Biochemist: The target is a PucR C-terminal helix-turn-helix domain-containing protein from Actinomycetes.

Target sequence: MALLAEVPQDTVRGNADVAAIARIADDSPEDLETLGTYCATGSLRRAADLLHLHHSSVARHLEQTGKTLGIDLTEPTGLLRARLALTAWRLLDE

Starting nanobody, numbered sequentially along its chain: EVQLVESGGGLVQPGGSLRLSCAASGFLFVFAILHWVRQAPGKGLEWIGRIISSRNTAYAPSLKSLVTISRDNSKNTLYLQMNSLRAEDTATYYCVRALSSGPPTPDAHWGQGTTVTVSS

Structure prediction before any mutation:
Amino acid sequence: MALLAEVPQDTVRGNADVAAIARIADDSPEDLETLGTYCATGSLRRAADLLHLHHSSVARHLEQTGKTLGIDLTEPTGLLRARLALTAWRLLDE
Amino acid sequence: EVQLVESGGGLVQPGGSLRLSCAASGFLFVFAILHWVRQAPGKGLEWIGRIISSRNTAYAPSLKSLVTISRDNSKNTLYLQMNSLRAEDTATYYCVRALSSGPPTPDAHWGQGTTVTVSS
């Protein structure tokens, strides 16, 4: 999102959601790929297909990741919050 | 369907440099864990390194100063830059999509490979 690119990088790094995603990327990058794929598809089934995992494994990883983030990934506002944090984290890669 | 297509291999003189490419499709590239692995003729598989993001890479210790892995998410393309090439770098180079950050197993998604020959 072009608007997020205008936020200062130090502000983005200080955001609690972004910091938690950065820790997941360092500690359990497999969980980040699962989260990212789910956020992109909005569908457990489609995420499982793209990940080549059973949907129950994807669901388990997402539940655990949601707890780590303090975000309810099953709710629309939670999913939006996760998508924004992931996008902001990706822009730091620039 | 996961597809990984390596390119950029060929004949190169010792001391030279080469950049390999891997065009990817069938999965969400931007968050994928991607690896380079090579196999010299008659030898086993040797893990080169992996990339999660531009700031999260890991390399085999013996290759750390000689190779760089990068990605271009807008082109769904993984790269391997190799410098100071020697005859021992002669191998088939594979792009691999795996679900772990450790060295990939043969049951991961592998490309068909691109062959690099380092010879005078």
């Amino acid at each position: 999102m072009a608007l997020l690119a205008e936020v200062p990088q130090d502000t983005v790094r200080g955001n609690a959601d972004v910091a938690a995603i950065a820790r997941i990327a360092d500690d359990s990058p497999e969980d980040l790929e699962t989260l990212g794929t789910y956020c992109a598809t909005g569908s457990l089934r489609r995420a499982a297909d793209l990940l080549h995992l059973h949907h129950s494994s994807v669901a388990r990883h997402l539940e655990q990741t949601g707890k780590t983030l303090g975000i309810d990934l099953t709710e629309p506002t939670g999913l939006l919050r996760a998508r924004l944090a992931l996008t902001a984290w990706r822009l730091l890669d620039e | 369907e996961v597809q990984l297509v390596e390119s950029g291999g060929g004949l190169v003189q010792p001391g030279g440099s080469l950049r390999l490419s891997c065009a990817a499709s069938g999965f969400l590239f931007v968050f994928a864990i991607l690896h380079w692995v090579r196999q010299a003729p008659g030898k086993g598989l040797e893990w080169i390194g992996r990339i999660i993001s531009s700031r999260n890479t890991a390399y085999a210790p013996s290759l750390k100063s000689l190779v760089t892995i990068s990605r271009d998410n807008s082109k769904n393309t993984l790269y391997l830059q190799m410098n100071s090439l020697r005859a021992e770098d002669t191998a088939t180079y594979y792009c691999v999509r795996a679900l772990s950050s450790g060295p990939p197993t043969p049951d991961a998604h592998w490309g068909q490979g691109t062959t690099v020959t380092v010879s005078s």

Structural biologist: Every structure and binding outcome here is predicted, not measured.

Biochemist: Does R97Y+H109T weaken or strengthen the binder's grip?

Structural biologist: Neither; the predicted grip is essentially unchanged. In the binder's CDR3 loop, Y97 hydrogen-bonds to target E33, while T109 finds no lasting partner. The starting nanobody has no reliably modelled position to compare with, and it remains the working design.

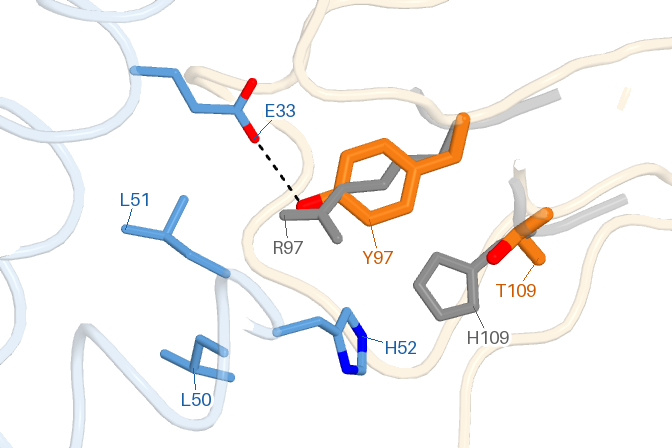
R97Y+H109T near target E33, L50, L51 and H52, with old side chains gray, new ones orange and target residues blue. The close-ups each come from a single predicted structure, whose polar contacts are dashed; the discussion ignores those that don't recur across predictions.

Biochemist: Is the binder improved by L28I+F31Y?

Structural biologist: It appears so, by a large predicted margin. CDR1 now has a defined seat, with I28 against target T37, A40 and L50, and Y31 against target E33, G36 and L86. Isoleucine's different branching or tyrosine's hydroxyl may suit this helical surface, but their effects can't be separated. Both enter the working design.

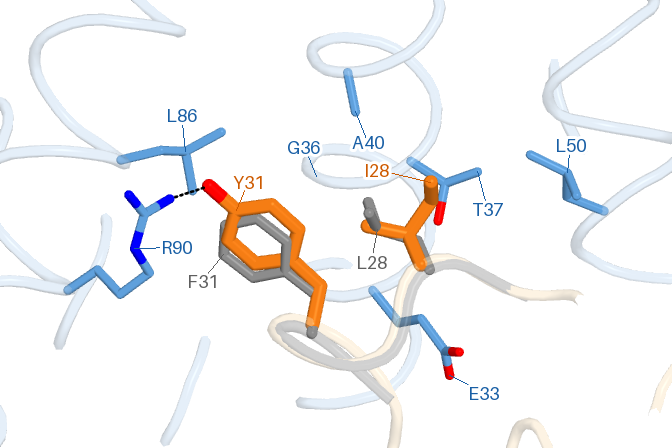
L28I+F31Y with target E33, G36, T37, A40, L50, L86 and R90.

Biochemist: Is binding stronger or weaker with Y31F+S54Y?

Structural biologist: Weaker, as predicted for the pair together. Without its hydroxyl, the ring at 31 stays by target E33 and G36 but exchanges L86 for R90. In CDR2, Y54 rests against target D93 and E94, keeping the backbone hydrogen bond to D93 but losing serine's side-chain bond. Binder S53 and R55 gain bonds to D93, while N56 and L99 lose contacts. Neither substitution is kept.

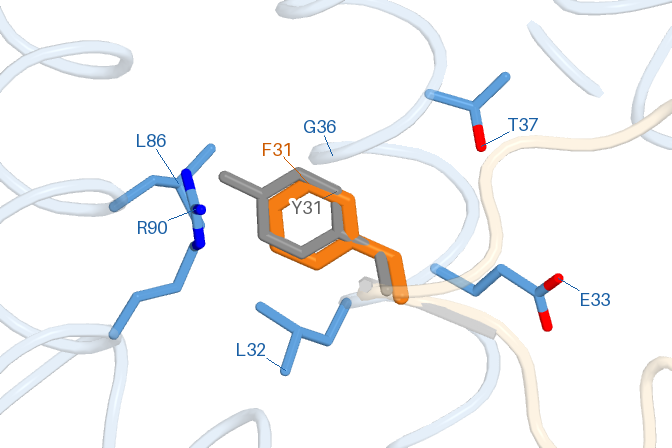
Y31F with target E33, G36, L86 and R90.

Biochemist: What does I52S+R97W do to affinity?

Structural biologist: It raises predicted affinity. Binder residue 52, in CDR2, touches target P29 either way. R97 has a salt bridge to target E33 and a hydrogen bond to the L50 backbone; W97 hydrogen-bonds to E33 and lies against E33, L50 and L51. Its indole plausibly suits an acid bordered by leucines. Binder S54, D107 and H109 also gain hydrogen bonds, though some other contacts go. The pair joins the working design.

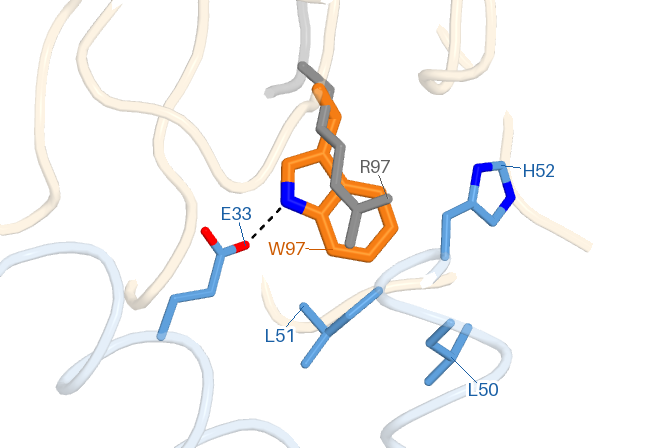
R97W with target E33, L50, L51 and H52.

Biochemist: On this new background, does Y31F+S54Y weaken or strengthen the grip?

Structural biologist: It greatly weakens the predicted grip, leaving no dependable placement. In the working design, Y31 nestles among target E33, G36, L86, W89 and R90, and S54 hydrogen-bonds to target D26 and the A25 backbone. Tyrosine may be too bulky for serine's spot, though the missing hydroxyl at 31 could also matter. The pair is dropped.

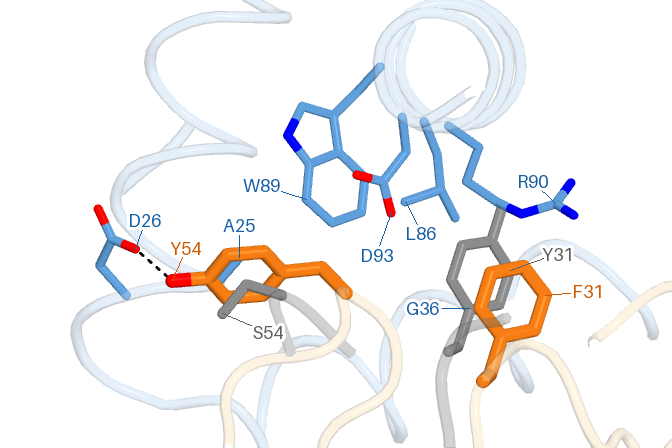
Y31F+S54Y with target A25, D26, G36, L86, W89, R90 and D93.

Biochemist: Does R55K+A108S improve the binder?

Structural biologist: It appears not; computed binding is far worse. K55 in CDR2 retains arginine's salt bridge to target D93, and residue 108 in CDR3 only grazes target H52 before and after. The contacts don't explain the loss, and the working design stands.

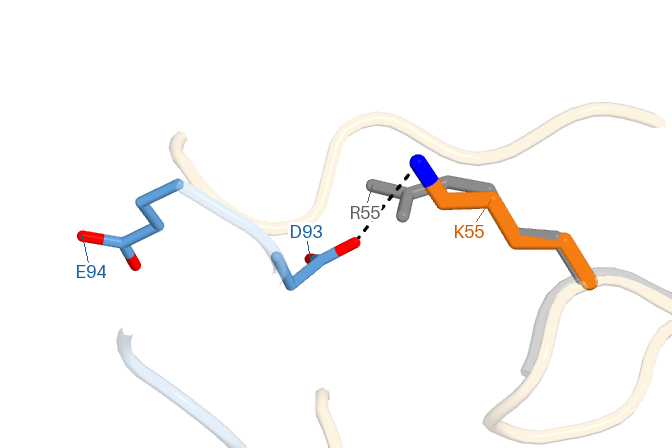
R55K with target D93 and E94.

Biochemist: Which describes binding with I33H+R55H, stronger or weaker?

Structural biologist: Much weaker in the prediction, so neither is kept. Binder I33, in CDR1, lies against target P29 and E30, with a backbone hydrogen bond to target E33. H33 bonds to that glutamate through its side chain but leaves E30, and binder S52 loses P29. H55 replaces the salt bridge to target D93 with a hydrogen bond, probably because histidine is mostly uncharged. Either substitution could be responsible.

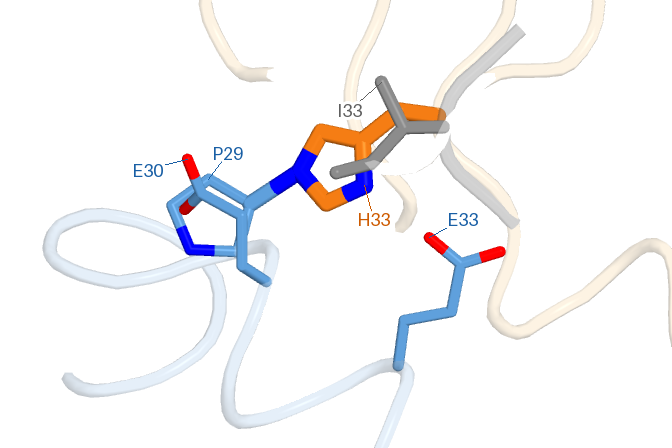
I33H with target P29, E30 and E33.

Biochemist: How does S52G affect affinity?

Structural biologist: It raises modelled affinity. Glycine gives up the contact with target P29, binder W97 shifts its packing from target E33 and L50 toward H52, and binder I28 leaves target A40. These contacts don't obviously explain the gain; perhaps a smaller, more flexible residue lets CDR2 settle better. G52 enters the working design.

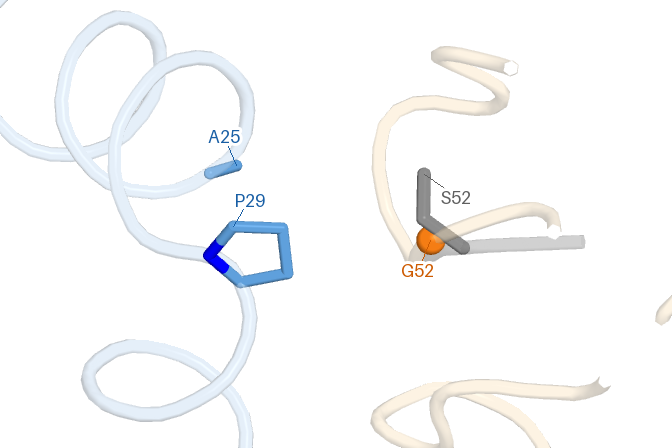
S52G with target A25 and P29.

Biochemist: Does Y31Q+H109Y loosen or tighten the grip?

Structural biologist: It loosens the predicted grip sharply, and the binder has no clear position. Glutamine removes the ring that sits against target E33, G36, L86 and R90, while tyrosine enlarges a side chain touching target H52. Losing the ring is a plausible cause, though not isolated here. Both are discarded.

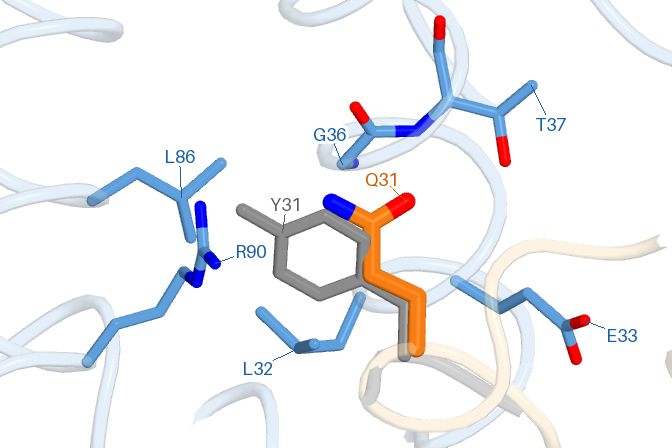
Y31Q laid onto the earlier design's pose, with target E33, G36, L86 and R90.

Biochemist: Is Y31F+S100F an improvement?

Structural biologist: It appears not; predicted binding worsens greatly, with no trustworthy docking. Binder residue 31 keeps its ring but loses its hydroxyl. In CDR3, S100 only brushes target E30, and a large nonpolar group may sit poorly by that acid. The working design is unchanged.

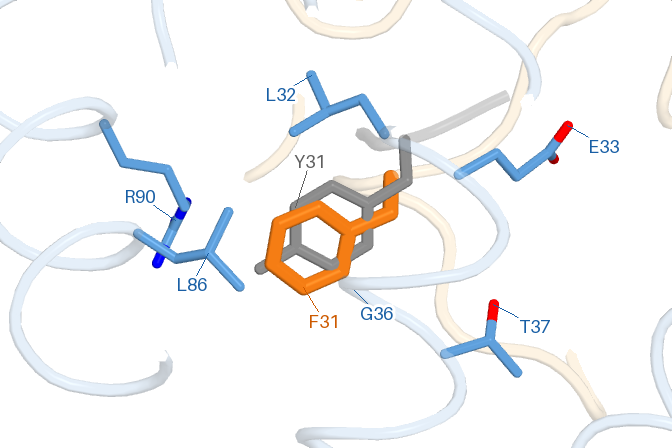
Y31F with target E33, G36, L86 and R90.

Biochemist: Stronger or weaker for W97Q?

Structural biologist: Far weaker, by prediction. Glutamine still hydrogen-bonds to target E33 but loses tryptophan's contact with L51 and H52. That suggests the bond alone is insufficient and the broad aromatic face matters. W97 stays.

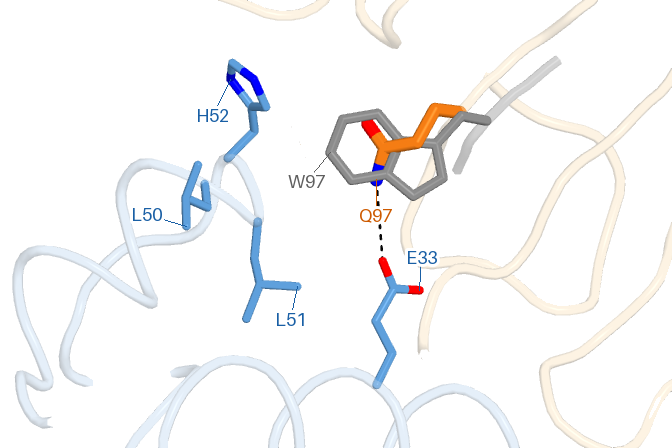
W97Q with target E33, L50, L51 and H52.

Biochemist: What happens to affinity with S53R?

Structural biologist: Predicted affinity falls steeply, and no convincing complex forms. S53, in CDR2, sits just within reach of target A25, L32 and W89. A long, charged arginine probably fits badly in that largely nonpolar space, so serine stays.

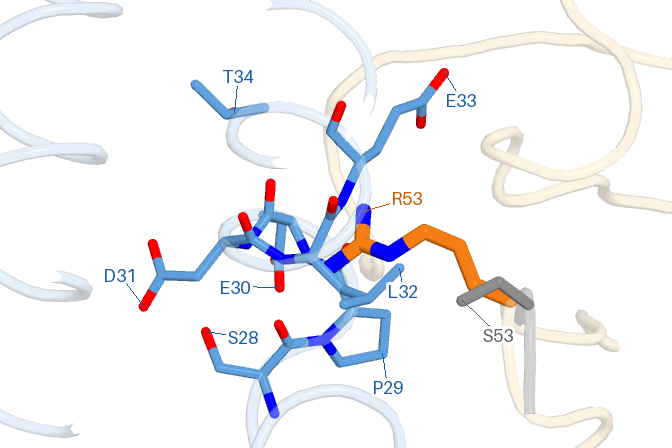
S53R laid onto the earlier design's pose, with target P29, E30, L32 and E33.

Biochemist: Does S54R weaken or strengthen the hold?

Structural biologist: It greatly weakens the modelled hold. Arginine still touches target W89 but loses serine's contact with A25 and hydrogen bond to D26. Binder I33 also loses its backbone bond to target E33. Small size seems to matter more here than a positive charge near an acid, and S54 is retained.

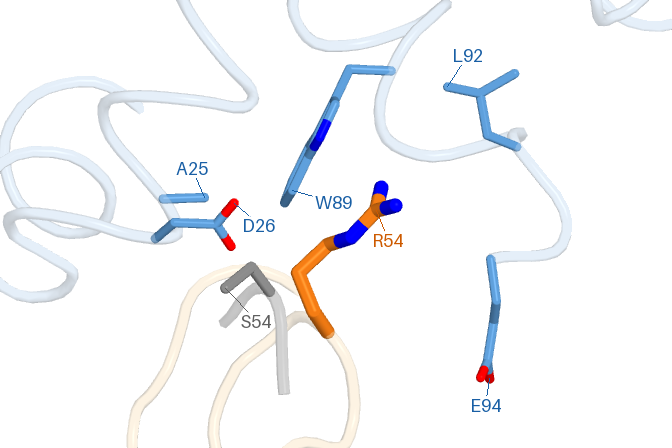
S54R with target A25, D26 and W89.

Biochemist: Is the binder improved by Y31A?

Structural biologist: It appears not; predicted binding is far worse and the placement becomes uncertain. A methyl group presumably can't fill tyrosine's space among target E33, G36, L86 and R90. This variant isolates the importance of Y31, which stays.

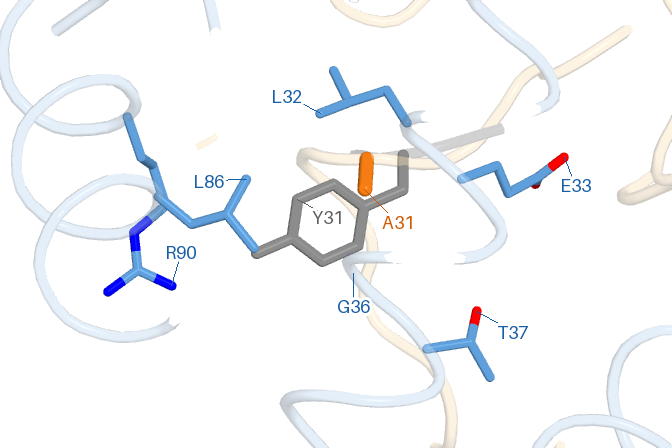
Y31A with target E33, G36, L86 and R90.

Biochemist: Is the V30I variant's binding stronger or weaker?

Structural biologist: Neither; it is predicted to be about equal. Both side chains at this CDR1 position merely skim target R90, so the extra carbon probably adds little. Binder S53 gains a backbone hydrogen bond to R90 without evident benefit. The working design keeps V30.

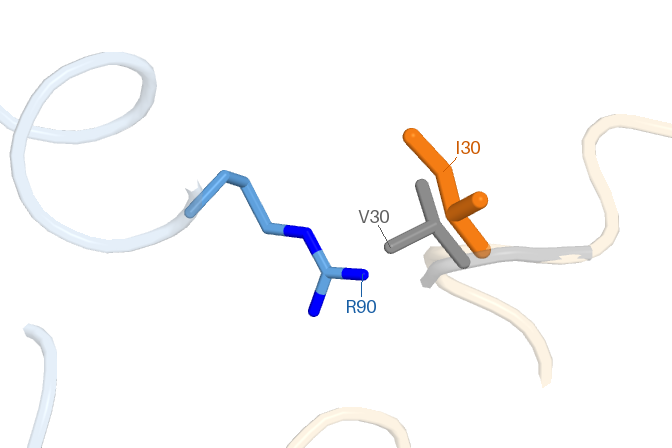
V30I with target R90.

Biochemist: What does V30S+Y31F do to affinity?

Structural biologist: It greatly reduces computed affinity, although S30 gains a hydrogen bond to target R90. F31 loses target E33 and picks up W89. Binder I28 moves from target T37 to A40, and W97 from target H52 toward E33 and L50. Tyrosine's hydroxyl may help align the interface, but V30S could contribute too. Neither is adopted.

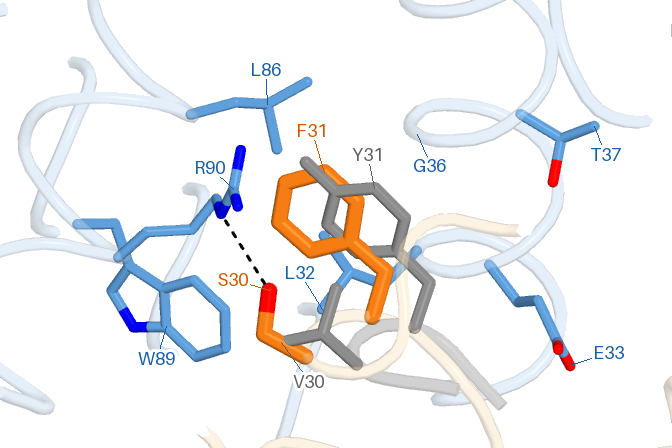
V30S+Y31F with target E33, G36, T37, L86, W89 and R90.

Biochemist: Does Y31G+R55K weaken or strengthen the grip?

Structural biologist: It weakens the predicted grip severely, leaving no credible arrangement. Glycine removes the whole side chain at binder position 31, and lysine alters the partner of target D93. Given Y31A, the missing ring could suffice, though lysine's share is unknown. Both are rejected.

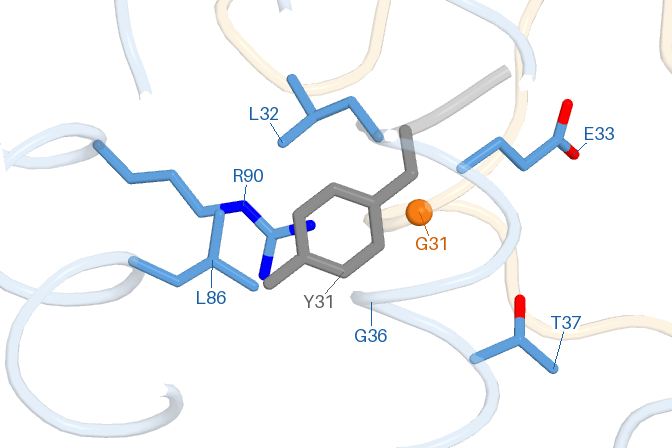
Y31G with target E33, G36, L86 and R90.

Biochemist: Which design comes out best overall?

Structural biologist: The working design, carrying L28I+F31Y+I52G+R97W. It has a confidently modelled interface and is predicted to bind far better than the start.

Its sequence: EVQLVESGGGLVQPGGSLRLSCAASGFIFVYAILHWVRQAPGKGLEWIGRIGSSRNTAYAPSLKSLVTISRDNSKNTLYLQMNSLRAEDTATYYCVWALSSGPPTPDAHWGQGTTVTVSS

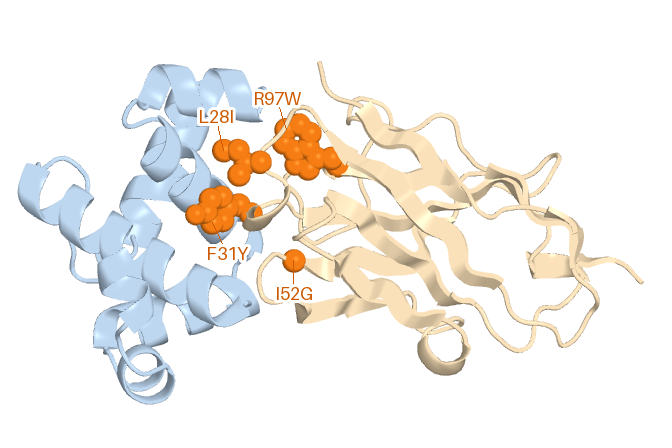
The whole final complex, with the target pale blue, the binder pale orange and side chains that differ from the start as orange spheres.

Biochemist: What does this target want from a binder?

Structural biologist: The predictions favor aromatic anchors around target E33: tyrosine at binder position 31, also meeting target G36, L86 and R90, and tryptophan at 97, bonding to E33 while covering L51 and H52. Aliphatic side chains support them, with binder I28 on target T37, I33 on P29 and E30, and L99 on E30, E33 and L53.

In CDR2 they favor small residues, namely glycine at 52 and serines at 53 and 54, the latter bonding to target D26. Polar contacts complete the interface: binder R55 forms a salt bridge with target D93, framework N73 hydrogen-bonds to the same acid, S101 bonds to target E30, and H109 leans on target H52.

They argue against arginine at 53 or 54 and against stripping the ring from 31 or 97. Variants with Y31F or a replacement for R55 also consistently fare worse in the predictions, although always alongside another substitution, so keeping tyrosine and arginine there is the cautious choice.